Q: What are the two sequences?

A: The target is a PAAR domain-containing protein from Pluralibacter gergoviae, possibly just one domain of it: MPAIICLGDVTTHGGEIVSVSSTMFIDGIQVALIGDIVSCPIHGSNKIIEGAISTQENGMAVVVENCLTECGSKVISLQHHALVEE

The starting binder is a nanobody of 116 residues: QVQLVESGGGLVQPGGRLRLSCAASGFISSIAIMQWYRQSPGTERELVAAIVIRNGITDYGDSVKGRFTISRDNAKTTVYLEMNSLKPEDTATYYCSATVRRRLYWGRGTQVTVSS

Predicted complex (target, then binder):
């Protein structure tokens, strides 16, 4: 299973997930769902449009690494990077 | 705390090729993503390519897919943009950027000019 995306994770456009609606947490950080909001420094606020079909909360798919946003960026997990070092 | 230096820009004929380099220094172990952007006068800055440093996930702008390739060296301190089948529309200032935690760092840019 690819890494699950949470609040504060980033995008290939240098953006960040800034608002999430799930009630699920991984390591204390709220999980992102389809429709949640990214802030893109180039394209402004827009929504995550892809998720893992097999994993849902109230009919909204959980977002995983490499999923697309409306502006064409891909979401990338920082938790994996943060857990690797120091 | 991260410094980015681009090189490899220049003048090239349509259909030609160029290779851009971006050398990162400073706190490079904290870089999550490196990107190439470009901007022409009178237009907005657009993503050209991105690479996730740890695992190599890539992203490309629609206008360059199939023609440009982003890659990184084994030390993960330099990223490259291989630019093939260049068109006049590719003329722009190309900027390297790095995502460190939730912030973007920018290089000063390098000019690419494609003229017939």
């Amino acid at each position: 299973m690819p890494a699950i995306i949470c609040l504060g994770d980033v995008t290939t456009h240098g953006g960040e997930i800034v608002s999430v609606s799930s009630t699920m947490f991984i390591d204390g950080i709220q999980v992102a769902l389809i429709g949640d909001i990214v802030s893109c420094p180039i394209h402004g606020s827009n929504k995550i449009i892809e998720g893992a079909i097999s994993t849902q909360e109230n009919g909204m798919a959980v977002v995983v690494e490499n999923c697309l946003t409306e502006c064409g960026s891909k979401v990338i997990s920082l938790q994996h990077h943060a857990l690797v070092e120091e | 705390q991260v410094q980015l230096v681009e090189s490899g820009g220049g003048l090239v004929q349509p259909g030609g090729r160029l290779r851009l380099s971006c050398a990162a220094s400073g706190f490079i172990s904290s870089i999550a993503i490196m990107q190439w952007y470009r901007q022409s006068p009178g237009t907005e800055r657009e993503l050209v390519a991105a690479i996730v440093i740890r695992n190599g996930i890539t992203d490309y702008g629609d206008s360059v897919k199939g023609r440009f390739t982003i890659s990184r060296d084994n030390a993960k301190t330099t990223v490259y943009l291989e630019m093939n089948s260049l068109k006049p529309e590719d003329t722009a200032t190309y900027y390297c950027s790095a995502t460190v935690r939730r912030r973007l760092y920018w290089g000063r840019g390098t000019q690419v000019t494609v003229s017939s």

Q: Where does the nanobody sit?

A: It covers the target's Val10 to Gly14 stretch, strand residues such as Lys74 and Ile76, and loops carrying Ile42, Glu65 and His80. All three of its binding loops, the CDRs, take part, along with framework residues Tyr37 and Leu47. Numbering is sequential along each chain and follows no antibody scheme. Every structure and binding outcome here is computed, not measured.

Q: Each mutant changes the running best, initially the starting nanobody. What do Q35L and D59N do?

A: Predicted affinity falls sharply. In CDR2, Asp59 hydrogen-bonds to target Thr12 and rests against it, while Gln35 in CDR1 only grazes that stretch. Asparagine keeps the shape of aspartate but lacks its charge, and leucine cannot hydrogen-bond through its side chain. Either could matter, and the mutant has no reliable pose to inspect.

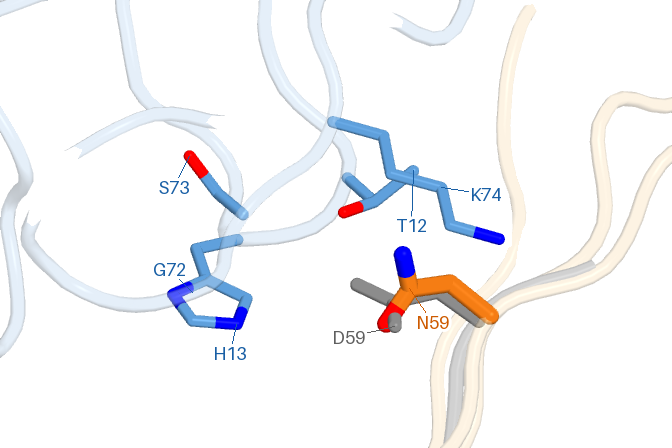
D59N, laid onto the earlier pose near target Thr12 and His13, with the old side chain gray, the new one orange and target residues blue. Dashes in these pictures mark polar contacts in a single prediction; the text goes by what most predictions agree on, which may be fewer bonds.

Q: What about T58Y?

A: Predicted binding is about the same, so the running best stays. This CDR2 position hydrogen-bonds to target Lys74 through its backbone, which tyrosine can do as well as threonine.

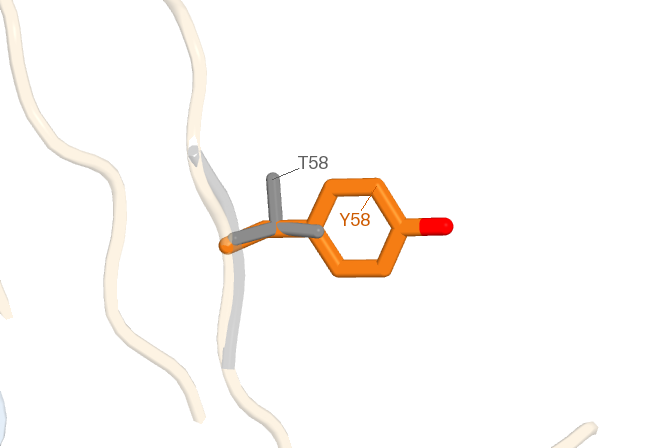
T58Y, with no target residue close enough to be drawn.

Q: How do I33D, D59G and R102G fare?

A: They are predicted to destabilize the complex severely. In CDR1, Ile33 lies against target Thr12 and Ile76, where a charge would probably be unwelcome. Arg102 in CDR3 forms a salt bridge with target Glu16 and a hydrogen bond to the target's Gly8 backbone. Glycine removes that side chain, as it does Asp59's. No dependable pose emerges, and the blame cannot be divided.

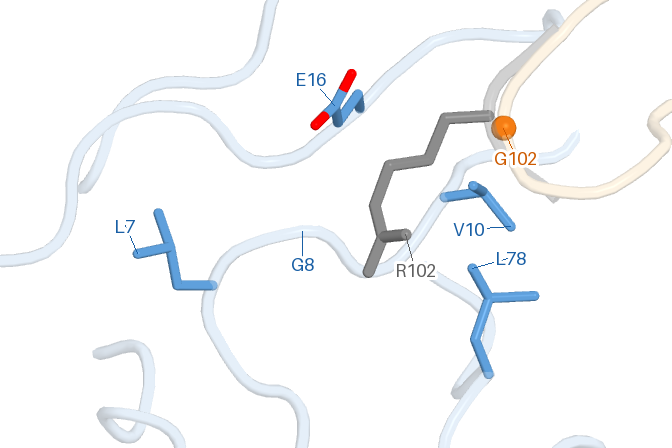
R102G, laid onto the earlier pose beside target Gly8, Glu16 and Leu78.

Q: And V52M with D59Y?

A: The modelled interaction gets much weaker. Val52 in CDR2 touches target Ile76, and Asp59 sits against target Thr12. Both replacements are larger and may crowd the interface, though the pose is too uncertain to show it.

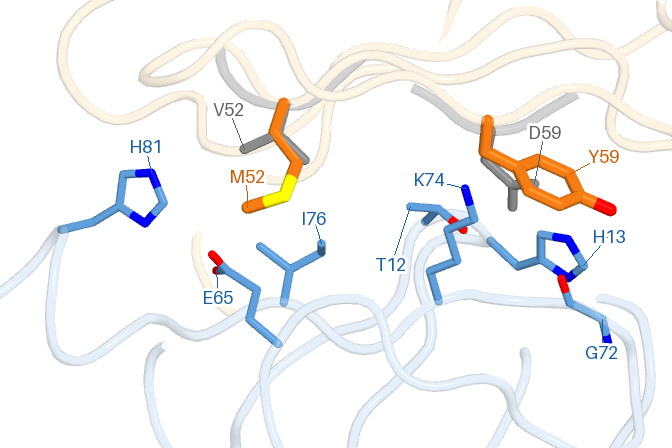
V52M and D59Y, laid onto the earlier pose near target Thr12, His13 and Ile76.

Q: What happens with A32S, T99S and L104I?

A: This mutant is far inferior by the score. In CDR3, Thr99 meets target Val10 and Leu104 meets target Gly14, while Ala32 in CDR1 brushes target Leu78 and His81. The changes add a hydroxyl at 32, remove a methyl at 99 and move a branch at 104. Modest as they are, the pose becomes unreliable, and the contacts do not say why.

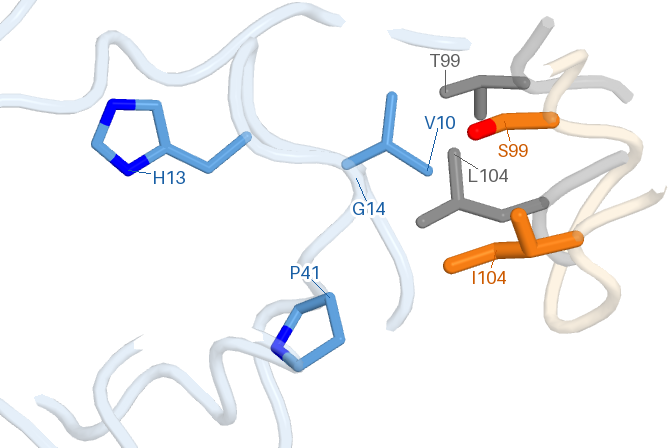
T99S and L104I, with target Val10, Gly14 and Pro41.

Q: What of R54T and L104H?

A: Predicted binding is weaker. Arg54 in CDR2 lies along target His80 and hydrogen-bonds to it, a reach that threonine probably cannot match. Histidine also puts a polar ring where Leu104 meets target Gly14. With no trustworthy pose, neither change can be singled out.

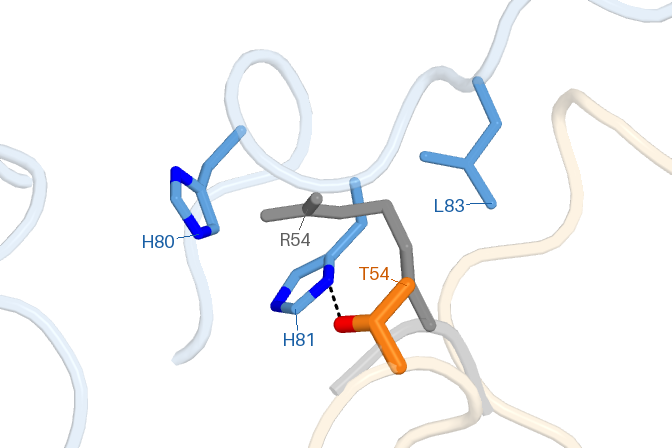
R54T, with target His80, His81 and Leu83.

Q: Suppose the changes are I33Y, V52I and D59E?

A: Predicted affinity drops steeply. Each enlarges a side chain that already touches target Thr12 or Ile76. This surface may have little spare room, but that is an inference, since the mutant cannot be placed with confidence.

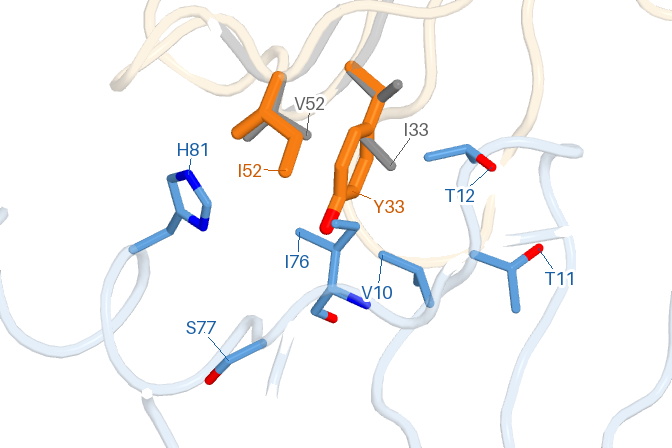
I33Y and V52I, laid onto the earlier pose near target Val10, Thr12 and Ile76.

Q: What does I57F do?

A: It is predicted to destabilize the complex. Ile57 in CDR2 nestles against target Glu65, Asn66 and Ile76, whereas phenylalanine keeps only Asn66. Its neighbors suffer too: the binder's Asn55 loses its hydrogen bond to target Glu65, Thr58 its backbone bond to target Lys74, and Asp59 its packing against target Thr12. The rigid ring seems to unseat this part of the loop.

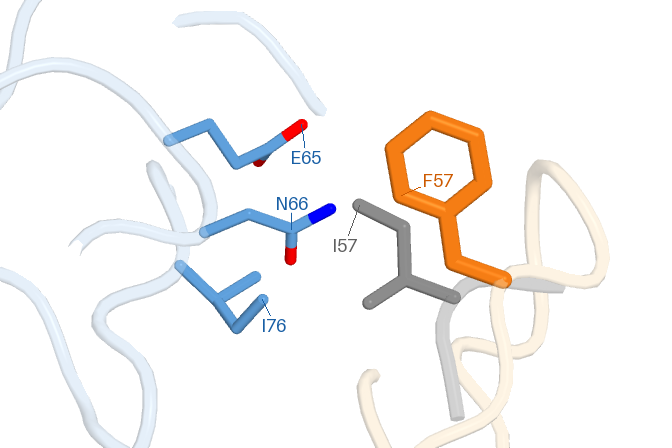
I57F, with target Glu65, Asn66 and Ile76.

Q: How about D59G, T99S and R101K?

A: Predicted binding is far weaker, with no convincing pose. Glycine cannot make Asp59's side-chain bond to target Thr12, and serine offers target Val10 less surface than Thr99 does. Arg101 in CDR3 only skims target Val10 and Leu78, and lysine keeps its charge, so the other changes are likelier suspects.

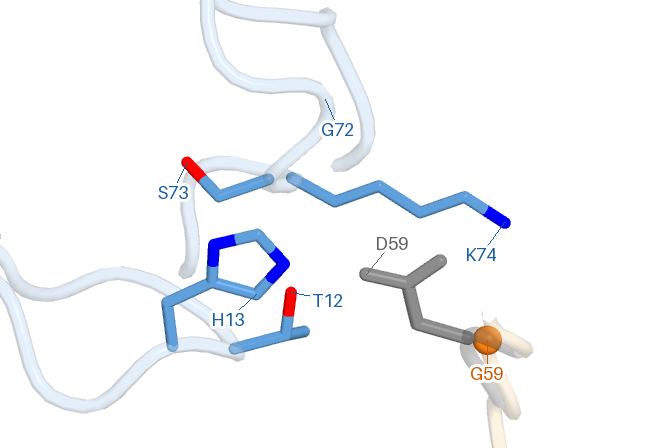
D59G, laid onto the earlier pose near target Thr12, His13 and Lys74.

Q: And Q35K, T58L and L104F?

A: Together they are predicted to destabilize the complex greatly. Lysine brings a charge close to target Thr11 and Thr12, and phenylalanine brings bulk to target Gly14. Position 58 binds through its backbone and accepts tyrosine, so leucine there is less suspect. The pose is too doubtful to settle it.

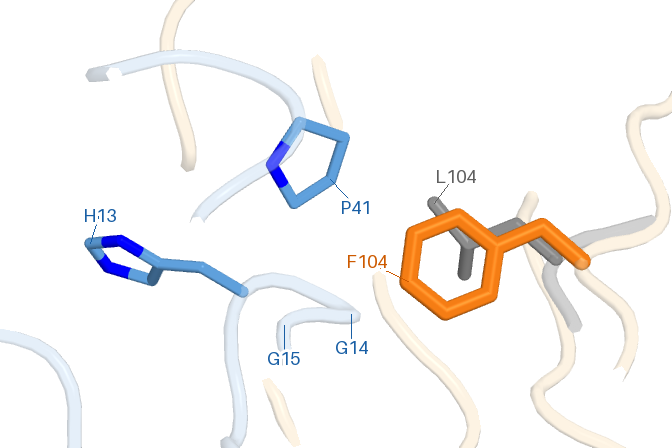
L104F, laid onto the earlier pose near target His13, Gly14 and Pro41.

Q: What comes of V52A with T58Y?

A: Predicted affinity rises, and this mutant becomes the running best. T58Y alone makes little difference, which points to V52A, at least alongside tyrosine. Alanine still touches target Ile76, and its smaller size may let CDR2 settle differently. The binder's Ile57 now reaches target Lys74, Leu47 meets target Ile42, and Arg102 bonds to the target's Leu7 backbone. In exchange, Ile33 leaves target Ile76, and Tyr37 lets go of target His13 and Ile42.

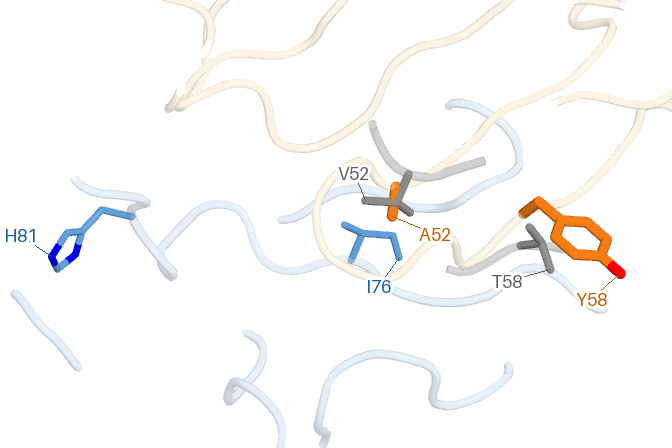
V52A and T58Y, with target Ile76 and His81.

Q: On that background, what do F27Y and R101W do?

A: The modelled interaction is essentially unchanged, and neither is kept. Position 27 in CDR1 has no lasting contact with either ring. Trp101 gains packing against target Gln79, and the binder's Asp62 bonds to target His43. Losses elsewhere may cancel this, including the hydrogen bonds from Asp59 to target Thr12 and from Arg102 to target Gly8.

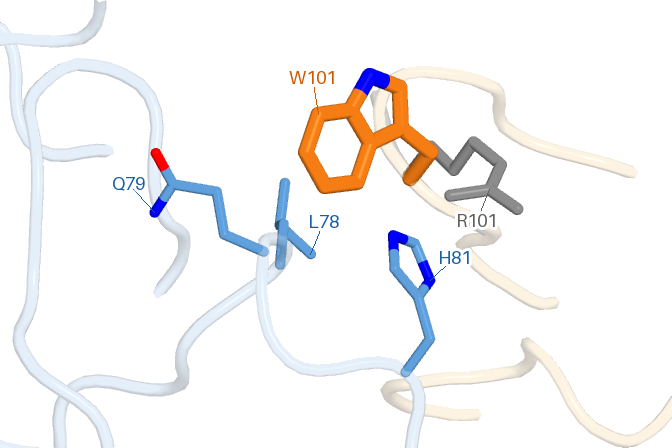
R101W, with target Leu78, Gln79 and His81.

Q: And F27Y with T99G?

A: Predicted binding becomes much weaker, and the pose is uncertain. F27Y is tolerated in the previous mutant, so suspicion falls on T99G. Thr99 only grazes target Leu78 in the running best, so lost contact explains little. Its branched side chain may instead help hold CDR3 in shape.

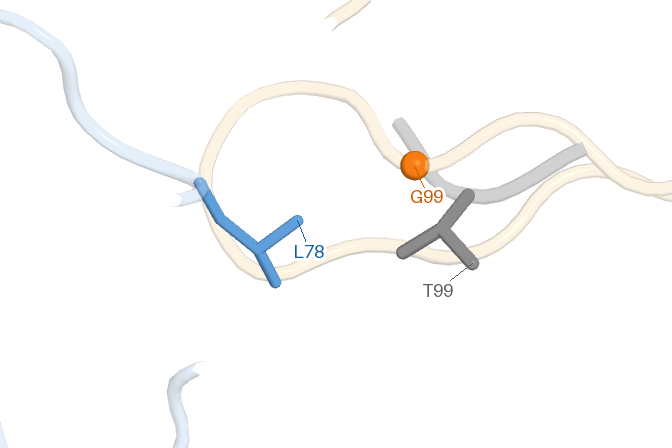
T99G, with target Leu78.

Q: What about I33D with D59E?

A: By the score, this is greatly inferior to the running best. Asp59 here touches and hydrogen-bonds to both target Thr12 and His13. Glutamate keeps the charge but extends it farther, while Asp33 puts another charge where isoleucine meets target Thr12. Either might spoil the fit, and no reliable pose is found.

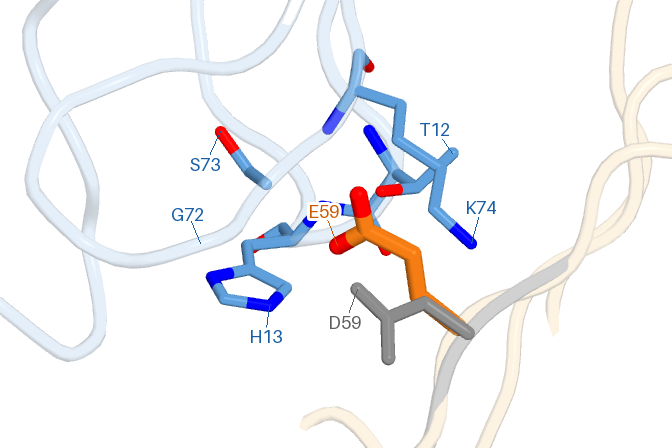
D59E, laid onto the earlier pose near target Thr12, His13 and Ser73.

Q: What does I33V do?

A: Predicted affinity holds level, so Ile33 stays. Valine, also branched and nonpolar, touches target Ile76 in place of Thr12. The binder's Gln35 and Tyr37 gain hydrogen bonds to the target backbone at Thr12 and His13, while Arg54 and Arg102 lose theirs to target His80 and Leu7. The trade appears even.

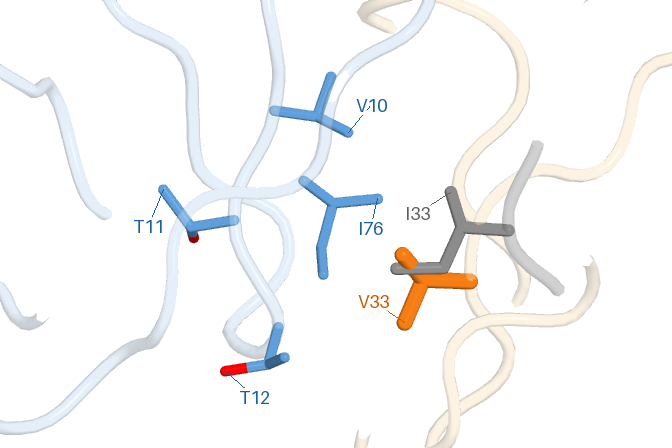
I33V, with target Val10, Thr11, Thr12 and Ile76.

Q: How do R54K, Y58K and D59Y turn out?

A: The modelled interaction weakens drastically, leaving no credible pose. Lysine may not reproduce Arg54's contact with target His80, although it could keep the backbone bond at 58. Tyrosine replaces the small acid beside target Thr12 and His13 with a large ring. Every mutant that replaces Asp59 fares badly, but always with other changes present.

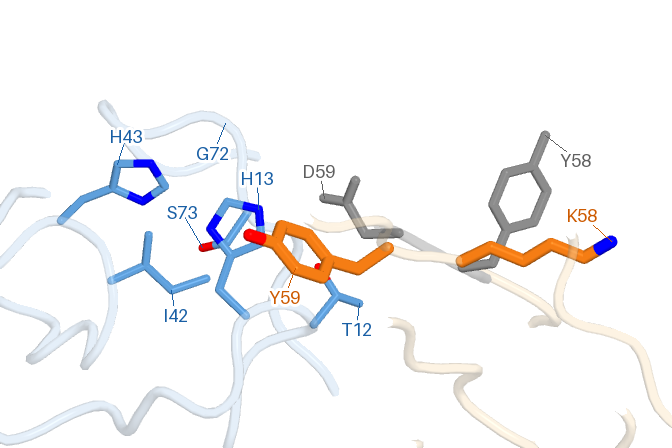
Y58K and D59Y, laid onto the earlier pose near target Thr12, His13 and His43.

Q: What happens with R103G?

A: It is predicted to stabilize the complex greatly, and joins Ala52 and Tyr58 in the running best. Neither arginine nor glycine at this CDR3 position keeps up any contact with the target, yet the pose shifts. The binder's Ile33 gains target Val10, Thr11 and Ile76, while Leu47, Ile57 and Arg102 give up the contacts they gained with V52A and T58Y. Glycine's flexibility, or the removal of a charge from a run of arginines, may allow a better seating, but the contacts do not establish the cause.

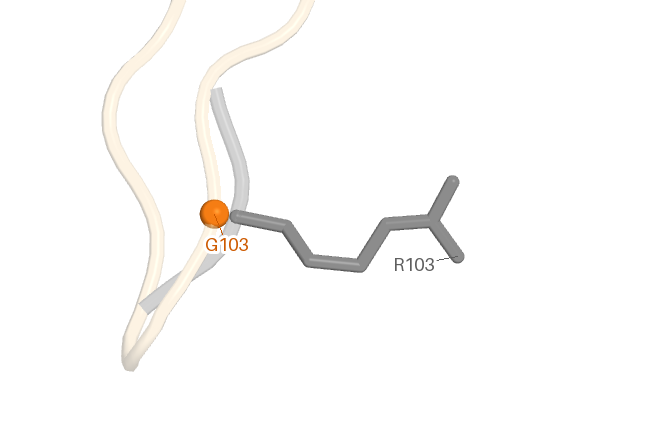
R103G, with the old binder laid onto the new pose and no target residue close enough to be drawn.

Q: And S29Q, Y58Q and L104N on top of that?

A: Predicted binding is stronger, and all three are carried forward. Gln29 makes a backbone-to-backbone hydrogen bond with target Ala82, where Ser29 has no stable contact. Nearby in CDR1, Phe27 meets target Val84 and the Ile31 backbone bonds to target His81. Gln58 keeps the backbone bond to target Lys74. Leu104's contact with target Pro41 gives way to Asn104 lying against target Gly14 and bonding to its backbone, a natural partner for a small amide. No one change can claim the gain.

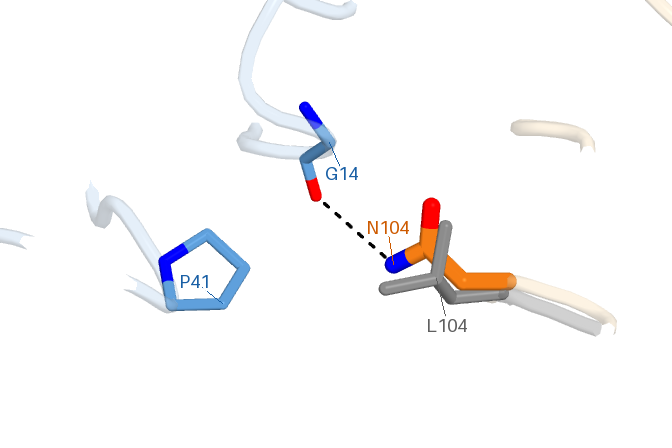
L104N, with target Gly14 and Pro41.

Q: What about F27L and S30N?

A: Predicted affinity hardly moves, and the running best stays. Leucine loses Phe27's contact with target Ala82 and Val84, while Asn30, like serine, only brushes that loop. The ring's contribution may therefore be small.

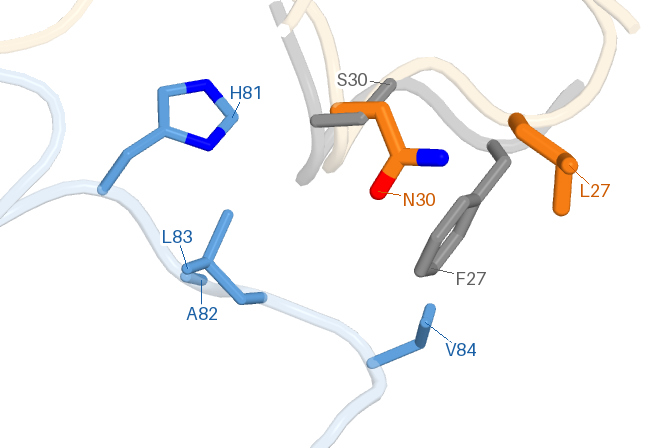
F27L and S30N, with target His81, Ala82, Leu83 and Val84.

Q: Which design is best overall?

A: The one carrying S29Q, V52A, T58Q, R103G and L104N relative to the start. Its predicted binding is far stronger, and its interface is modelled with confidence: QVQLVESGGGLVQPGGRLRLSCAASGFIQSIAIMQWYRQSPGTERELVAAIAIRNGIQDYGDSVKGRFTISRDNAKTTVYLEMNSLKPEDTATYYCSATVRRGNYWGRGTQVTVSS

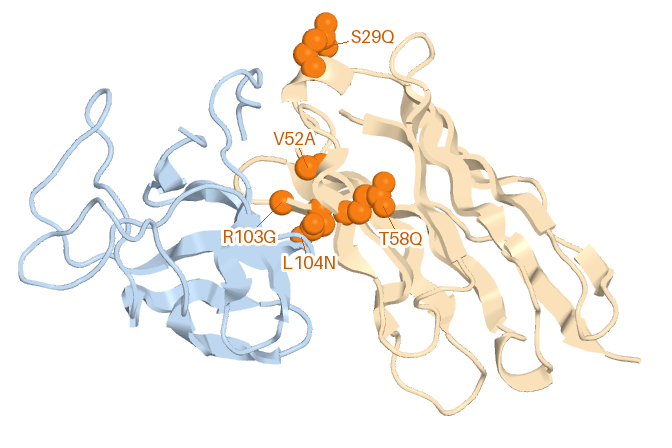
The whole final complex, with the target pale blue, the binder pale orange and side chains that differ from the start as orange spheres.

Q: What does this target want from a binder?

A: The predictions favor compact side chains around target Thr12 and Ile76: a branched nonpolar residue at binder position 33, alanine at 52 and isoleucine at 57. They favor polar partners for the target's Thr12 to Gly14 stretch, supplied by Gln35, Tyr37, Asp59 and Asn104, and Arg54 reaching target Glu65 and His80. Backbone bonds from 29, 31 and 58 complete the interface, with several side chains tolerated at 58. In CDR3, they favor keeping Thr99 against target Val10 and placing glycine at 103.

Phenylalanine at 57 is the clearest thing to avoid. Replacing Asp59, trimming Thr99, charging position 33 or enlarging 33 or 52 also accompanies weaker predicted binding, though only in combinations that leave each change's share uncertain.